# Fitting a nanobody to a VRR-NUC domain protein

A binder at this site has to cover hydrophobic side chains on a set of β-strands while accommodating the polar backbone and charged groups of the adjoining loops. Burying greasy surface is generally favorable, but any polar group that loses its water needs a new partner.

The target is a VRR-NUC domain-containing protein from Candidatus Marsarchaeota: MSNYTKGRAREYRVKKKLEEEGALWVVRSYGSHGLFDLTAVFPDGTRLIQVKKDYMSPKERRKLEAFARRLRAKNISVEVWFTSPRLRVERFRGSP

The starting binder is a nanobody (VHH): EVQLVESGGGLVQAGGSLRLSCVASGITISGNVMAWYRQPPGNERDWVATIYEGKTYYADSVKGRFTVSRDNAKNTLYLQMNSLEPEDTATYYCWDPLNLIWGQGTLVTVSS

In silico complex, binder last:
């Protein structure tokens, strides 16, 4: 399975899980300059998602943390979903 | 460039009504998910309403009093606010989750 096909499979797995959790719409992100892979829209919020296999570099983490600090909205979250060894989610907190 | 510009805010007495507008440029809002959020003084932005196609969704605190709608010909999102309460005092923002764009906001002040 190619790296491209494996990446698409990971995103699809995450998309299906979000739909099961009640997302109205889960789309590939186009307007974030590559910061997020998926945008999941719920009735009451937005989840901005980067999908990873099992690792995220410190530089990438800092970008997500900085973005989360700028948001300042209760119902918009920045998340990394790791798919290996199990599906696991980390949320990035904005400023207090 | 994508821009969202809110208008229609102001000072109103409790029990009154206001209609907010959000004019979009650089995108077509028909068929997109659009939302209203509000930021009470000293607080984070909080969700108010969402519209996707013909379906609308509301926070419990505004259900029955607020109505979100859009006019595709004018590329404009609306929020009709009735039976306003002091707790509705906030800066109101429209939100485009696909482009990650907020408007500048419009202030609504509800006095007792």
């Amino acid at each position: 399975m190619s790296n491209y096909t494996k990446g698409r499979a990971r995103e699809y797995r995450v998309k299906k899980k979000l739909e099961e959790e009640g997302a109205l719409w889960v789309v590939r992100s186009y307007g974030s300059h590559g910061l997020f892979d998926l945008t999941a829209v719920f009735p009451d919020g937005t989840r901005l998602i980067q999908v990873k296999k099992d690792y995220m570099s410190p530089k990438e983490r800092r970008k997500l943390e900085a973005f989360a600090r700028r948001l300042r909205a209760k119902n918009i979250s920045v998340e990394v979903w790791f798919t290996s060894p199990r599906l696991r989610v980390e949320r990035f907190r904005g400023s207090p | 460039e994508v821009q969202l510009v809110e208008s229609g805010g102001g000072l109103v007495q409790a029990g009154g009504s206001l209609r907010l507008s959000c004019v979009a440029s650089g995108i077509t809002i028909s068929g997109n998910v659009m939302a209203w959020y509000r930021q009470p003084p000293g607080n984070e932005r909080d969700w108010v309403a969402t519209i996707y196609e013909g379906k609308t969704y509301y926070a419990d605190s505004v259900k029955g009093r607020f109505t979100v709608s859009r006019d595709n010909a004018k590329n404009t999102l609306y929020l009709q606010m009735n039976s306003l309460e002091p707790e509705d005092t906030a800066t109101y923002y429209c939100w485009d989750p696909l482009n990650l764009i907020w408007g500048q906001g419009t202030l609504v002040t509800v006095s007792s």

Nothing here is measured in a lab: the structures are computed, and each outcome is judged from the modelled interface. Residues are numbered sequentially along each chain, not by an antibody scheme. Each variant is made from, and compared with, the best design so far, called the incumbent.

## CDR1 and CDR2 around target W25

Binder V33, in CDR1, rests against W25 and V41 on the target's strands. How should the V33H variant rank against the incumbent in binding?

Prediction: Level with it. H33 keeps the valine's contacts and also reaches target L24, but the extra reach brings no clear benefit. Valine stays.

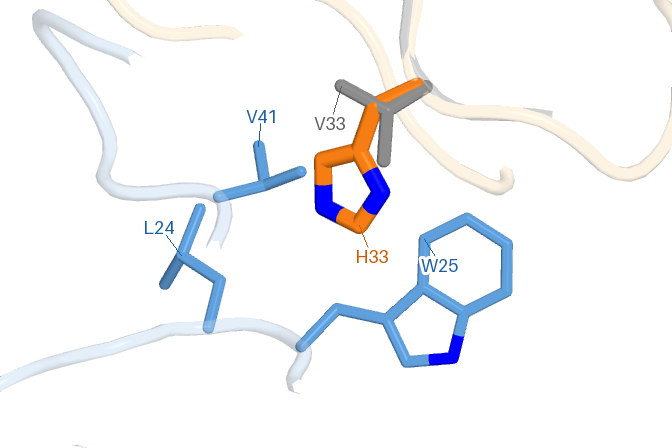
V33H beside target L24, W25 and V41, with the old side chain gray, the new one orange and target residues blue. Throughout, dashed lines are the polar contacts of just the one model drawn; a bond that most other predictions lack is treated as absent in the text.

Binder Y52, in CDR2, lies against target W25. Is the Y52F variant going to bind worse?

Prediction: No, better. F52 touches target L24 as well as W25, and binder N32 now meets W25 too. Removing the hydroxyl probably lets the ring settle more comfortably on this nonpolar patch. Y52F is carried forward.

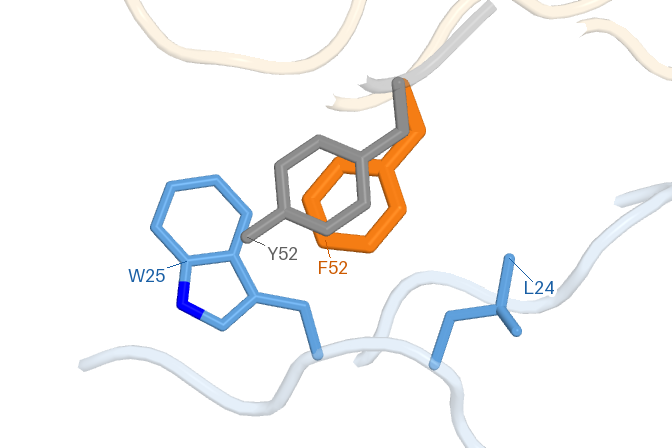
Y52F with target L24 and W25.

Binder V33 still contacts target W25 and V41. True or false: compared with the new incumbent, V33L changes binding very little.

Prediction: False; binding deteriorates. L33 touches the same residues, but the pose shifts. Binder F52 and L98 gain target V27, and binder Y57 gains W25. Meanwhile binder N32 leaves W25, binder W47 leaves target D44, and binder T50 loses its hydrogen bond to target P43. Leucine may fit here only by displacing its neighbors.

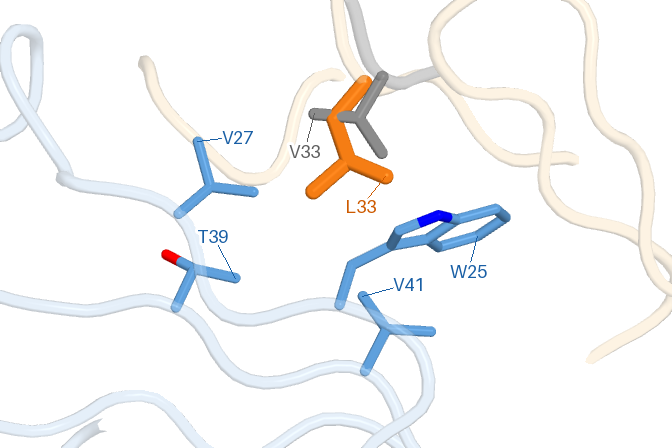
V33L with target W25, V27, T39 and V41, the old binder laid onto the new pose.

Binder T50, in CDR2, hydrogen-bonds to the backbone of target P43. Suppose someone swaps in T50P. Is that an upgrade for binding?

Prediction: No, a large downgrade. P50 sits against target W25 and V41 and cannot make that bond. Binder L98 gains target V27 and T39, and binder L100 gains F67, while binder N32, V33 and Y37 lose target W25, V41 and A73, respectively. The missing hydroxyl and proline's constraint on the backbone may both contribute.

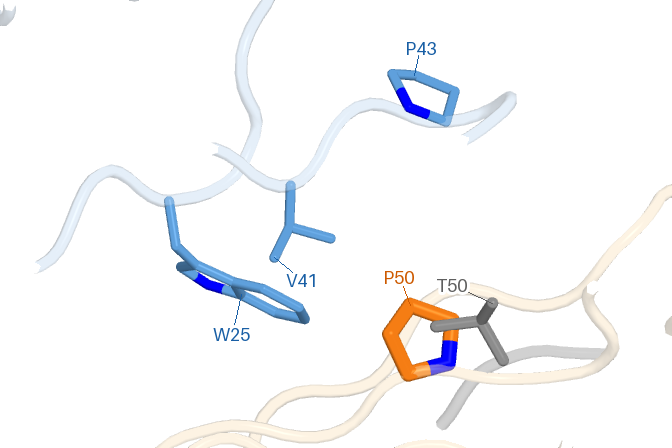
T50P with target W25, V41 and P43.

V33A shortens the binder side chain that meets target W25 and V41. Is it a neutral change as far as binding goes?

Prediction: No, it's beneficial. A33 touches the same residues, so the contacts alone do not explain the gain. A methyl group may fit with less strain, although the tolerated histidine suggests that size is not everything. V33A joins Y52F in the incumbent.

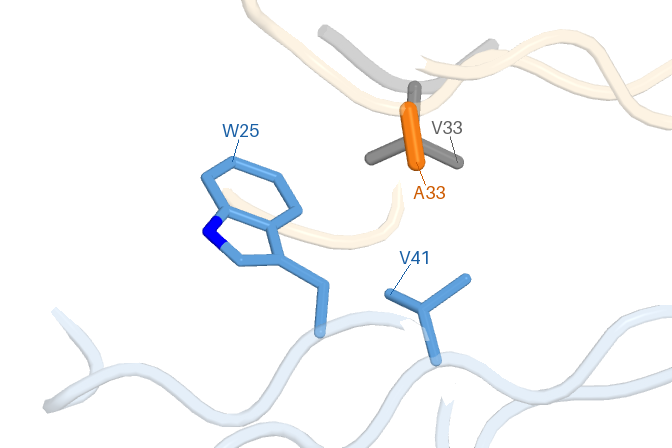
V33A with target W25 and V41.

Binder N32, in CDR1, leans on target W25. Where should the N32L variant rank against the incumbent?

Prediction: About level. L32 also lies against W25, and making this contact hydrophobic offers no evident advantage. Asparagine stays.

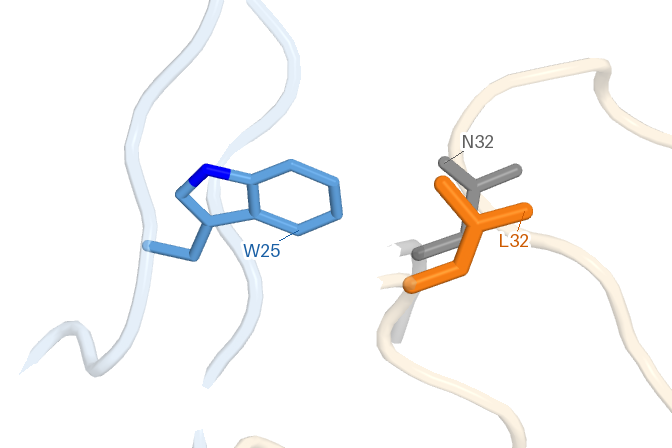
N32L beside target W25.

N32D puts a negative charge on that same binder neighbor of target W25. Is this variant going to bind worse?

Prediction: No, about equally. D32 retains the contact, which suggests that asparagine's amide is not essential. The incumbent is unchanged.

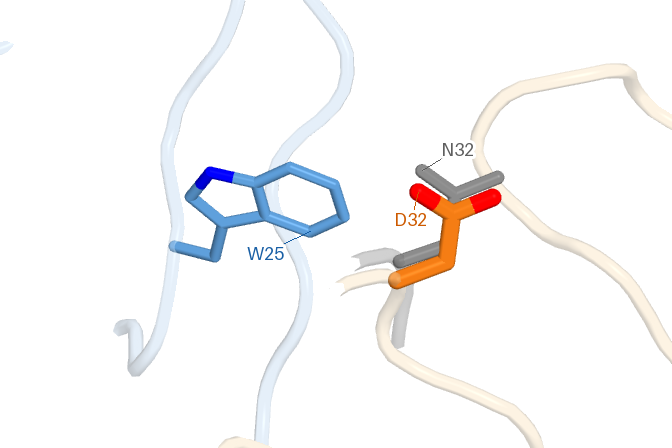
N32D beside target W25.

## CDR2 and CDR3 around the target's P43 loop

Binder Y57, in CDR2, covers target L24 and P43. True or false: Y57M makes very little difference to binding.

Prediction: False; binding deteriorates sharply. M57 still reaches L24 and P43, so no missing partner accounts for the drop. Aromatic rings often stack well on proline, and a flexible chain may be a poor substitute for that flat face.

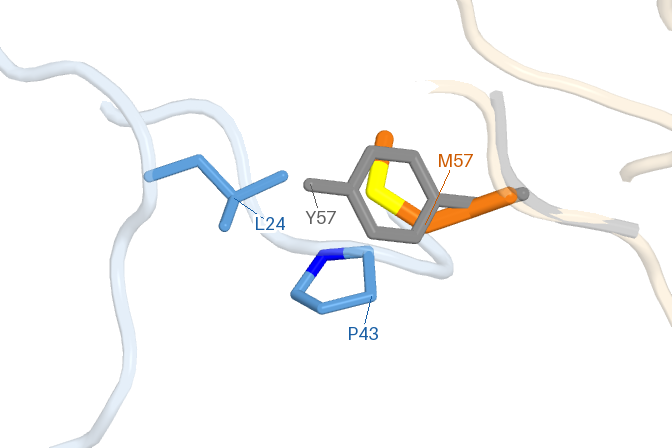
Y57M with target L24 and P43.

Binder P97, in CDR3, nestles against target V41 and T46. Suppose P97D is swapped in. Would binding be upgraded?

Prediction: No, downgraded. D97 keeps those contacts and adds a hydrogen bond to T46. However, binder W95 loses its own bond to T46, and binder T50 loses its bond to target P43. The carboxylate probably disturbs the existing pairings, and may be costly to bury beside a valine.

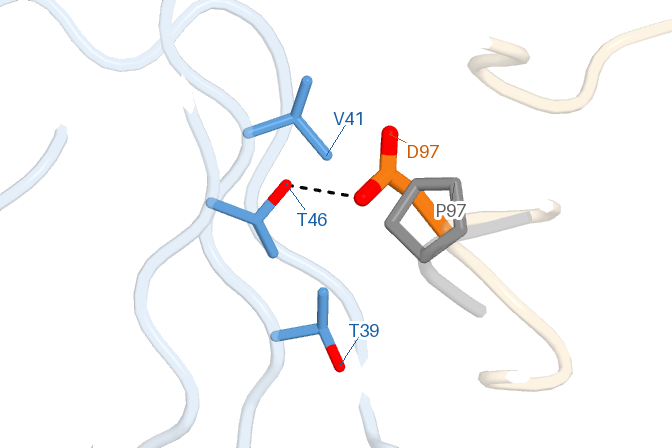
P97D with target T39, V41 and T46.

## The interface rim and the CDR2 face

Binder S30, in CDR1, has no persistent contact with the target. Is S30G neutral for binding?

Prediction: Yes, neutral. The glycine makes no lasting contact either, so there is probably little to gain or lose. Serine stays.

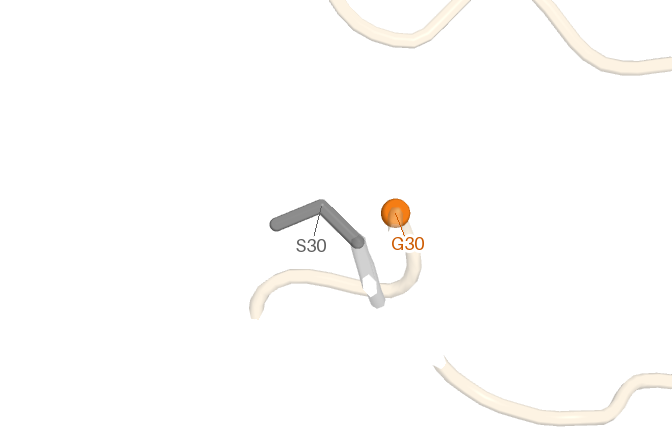
S30G, with no target residue near enough to be drawn.

N32M places a long, flexible side chain where binder N32 meets target W25. How should this variant rank in binding?

Prediction: Level with the incumbent, which is retained. M32 touches W25 just as asparagine, leucine and aspartate do, so this contact seems fairly indifferent to chemistry.

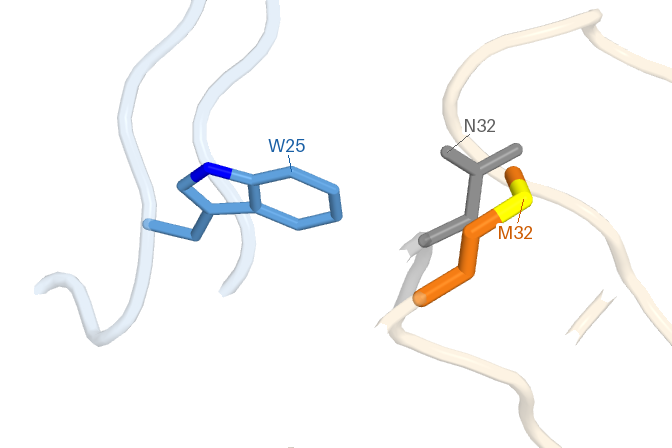
N32M beside target W25.

Y57K replaces the binder ring lying on target L24 and P43 with a positively charged chain. Is the variant going to bind worse?

Prediction: Yes, worse. K57 keeps P43 but loses L24. As with methionine, the likely cost is the loss of the ring's broad surface, though the contacts do not explain why lysine suffers less.

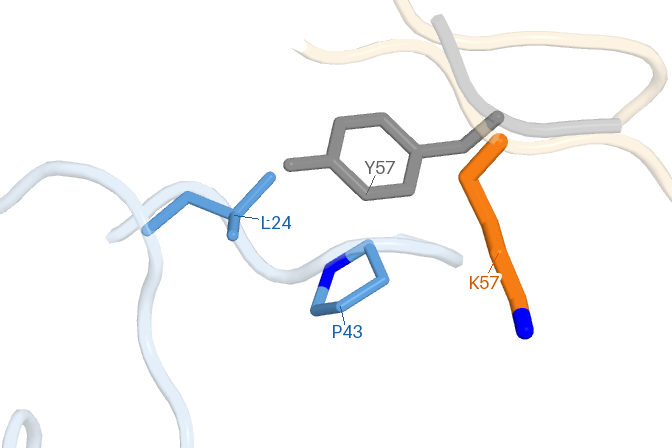
Y57K with target L24 and P43.

Binder G31, in CDR1, only grazes target W25. True or false: G31N leaves binding much as it is.

Prediction: True. N31 is also at the very edge of contact with W25, and its side chain apparently adds little. Glycine stays.

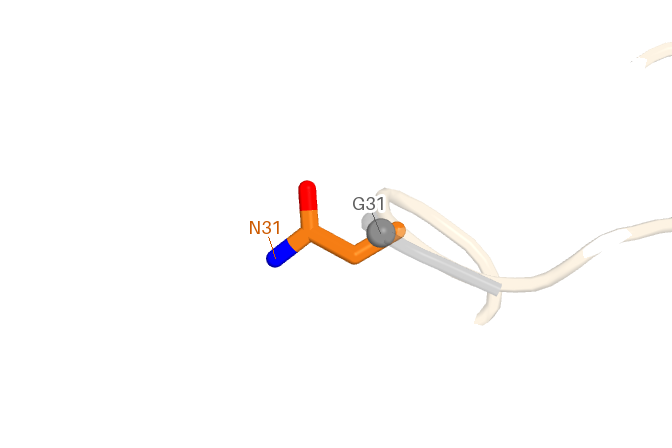
G31N, with no target residue close enough to appear.

Binder N99, in CDR3, has no regular partner on the target. Suppose someone swaps in N99Q. Is that an upgrade?

Prediction: No, more of a wash. The longer Q99 just brushes the target's G31, probably too lightly to matter. The change is not kept.

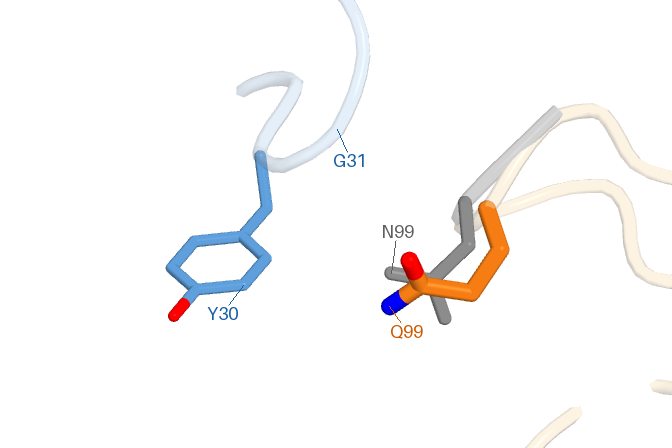
N99Q with target Y30 and G31.

T50I puts a hydrophobic, still β-branched residue where binder T50 hydrogen-bonds to the backbone of target P43. Is the change neutral for binding?

Prediction: No, it's detrimental. I50 contacts target V41 and G45, but the hydrogen bond is gone. Together with T50P, this suggests that added nonpolar contact does not repay the loss of the hydroxyl.

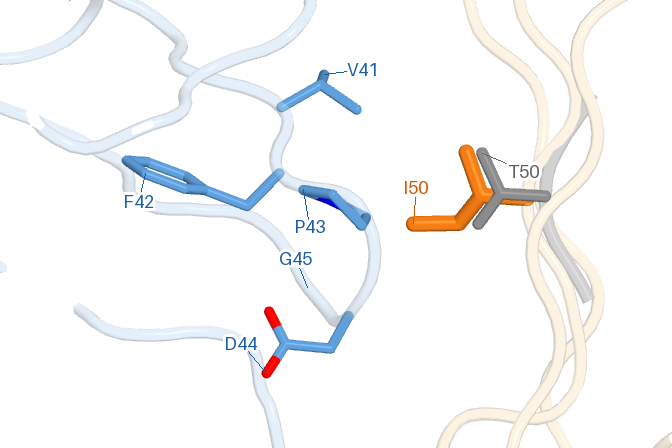
T50I with target V41, F42, P43, D44 and G45.

Y57V puts a short, branched side chain where binder Y57 spans target L24 and P43. How should this variant rank against the incumbent?

Prediction: Far below it. V57 touches P43 but no longer reaches L24. Considering methionine and lysine as well, the position appears to depend on tyrosine's shape, and hydrophobicity alone is not enough.

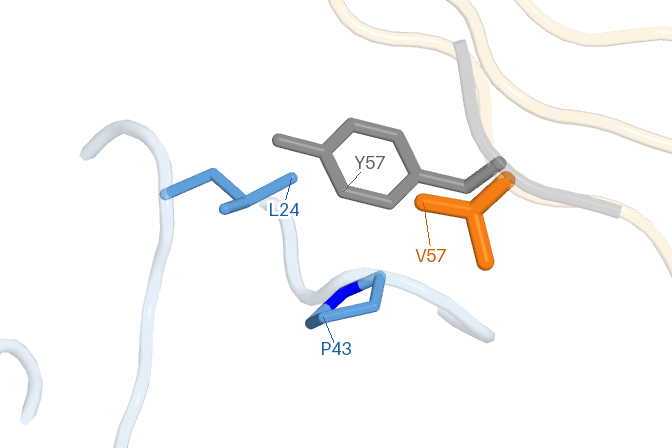
Y57V with target L24 and P43.

## The whole interface

The best design carries V33A/Y52F. It is predicted to bind better than the starting nanobody, and its interface is modelled with confidence.

Its sequence is: EVQLVESGGGLVQAGGSLRLSCVASGITISGNAMAWYRQPPGNERDWVATIFEGKTYYADSVKGRFTVSRDNAKNTLYLQMNSLEPEDTATYYCWDPLNLIWGQGTLVTVSS

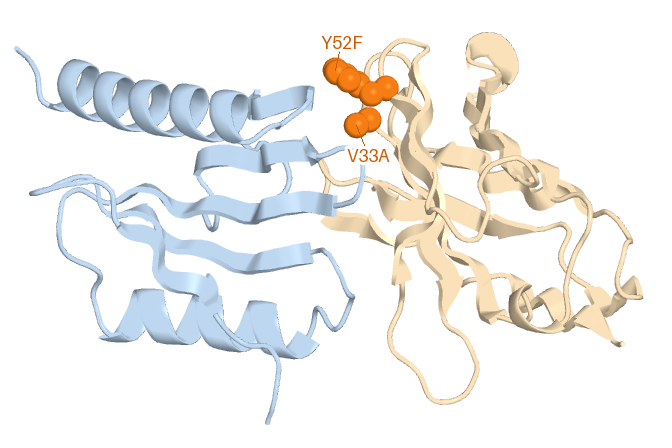
The final complex, with the target pale blue, the binder pale orange and the side chains changed by V33A/Y52F as orange spheres.

What does this target want from a binder?

In the model, the nanobody's framework holds much of the site. Binder R45 forms a backbone-to-backbone hydrogen bond with target K74, binder D46 makes a salt bridge to that lysine, and binder W47 lies across target P43, D44 and N75. Binder Y37 and W102 meet target I76. From CDR3, W95 hydrogen-bonds to target T46, and L100 touches target F36 and L48. No variant changes these positions, so their individual importance is untested.

Over the target's L24, W25 and V41 patch, the predictions favor a small alanine at binder position 33 and a phenylalanine at 52. Around target P43, they favor keeping the hydroxyl of binder T50 for the backbone and the ring of binder Y57 for packing, with binder P97 against target V41 and T46. The changes tried at binder positions 30, 31, 32 and 99 make little predicted difference. The predictions argue against leucine at 33, aspartate at 97, nonpolar replacements at 50 and nonaromatic replacements at 57.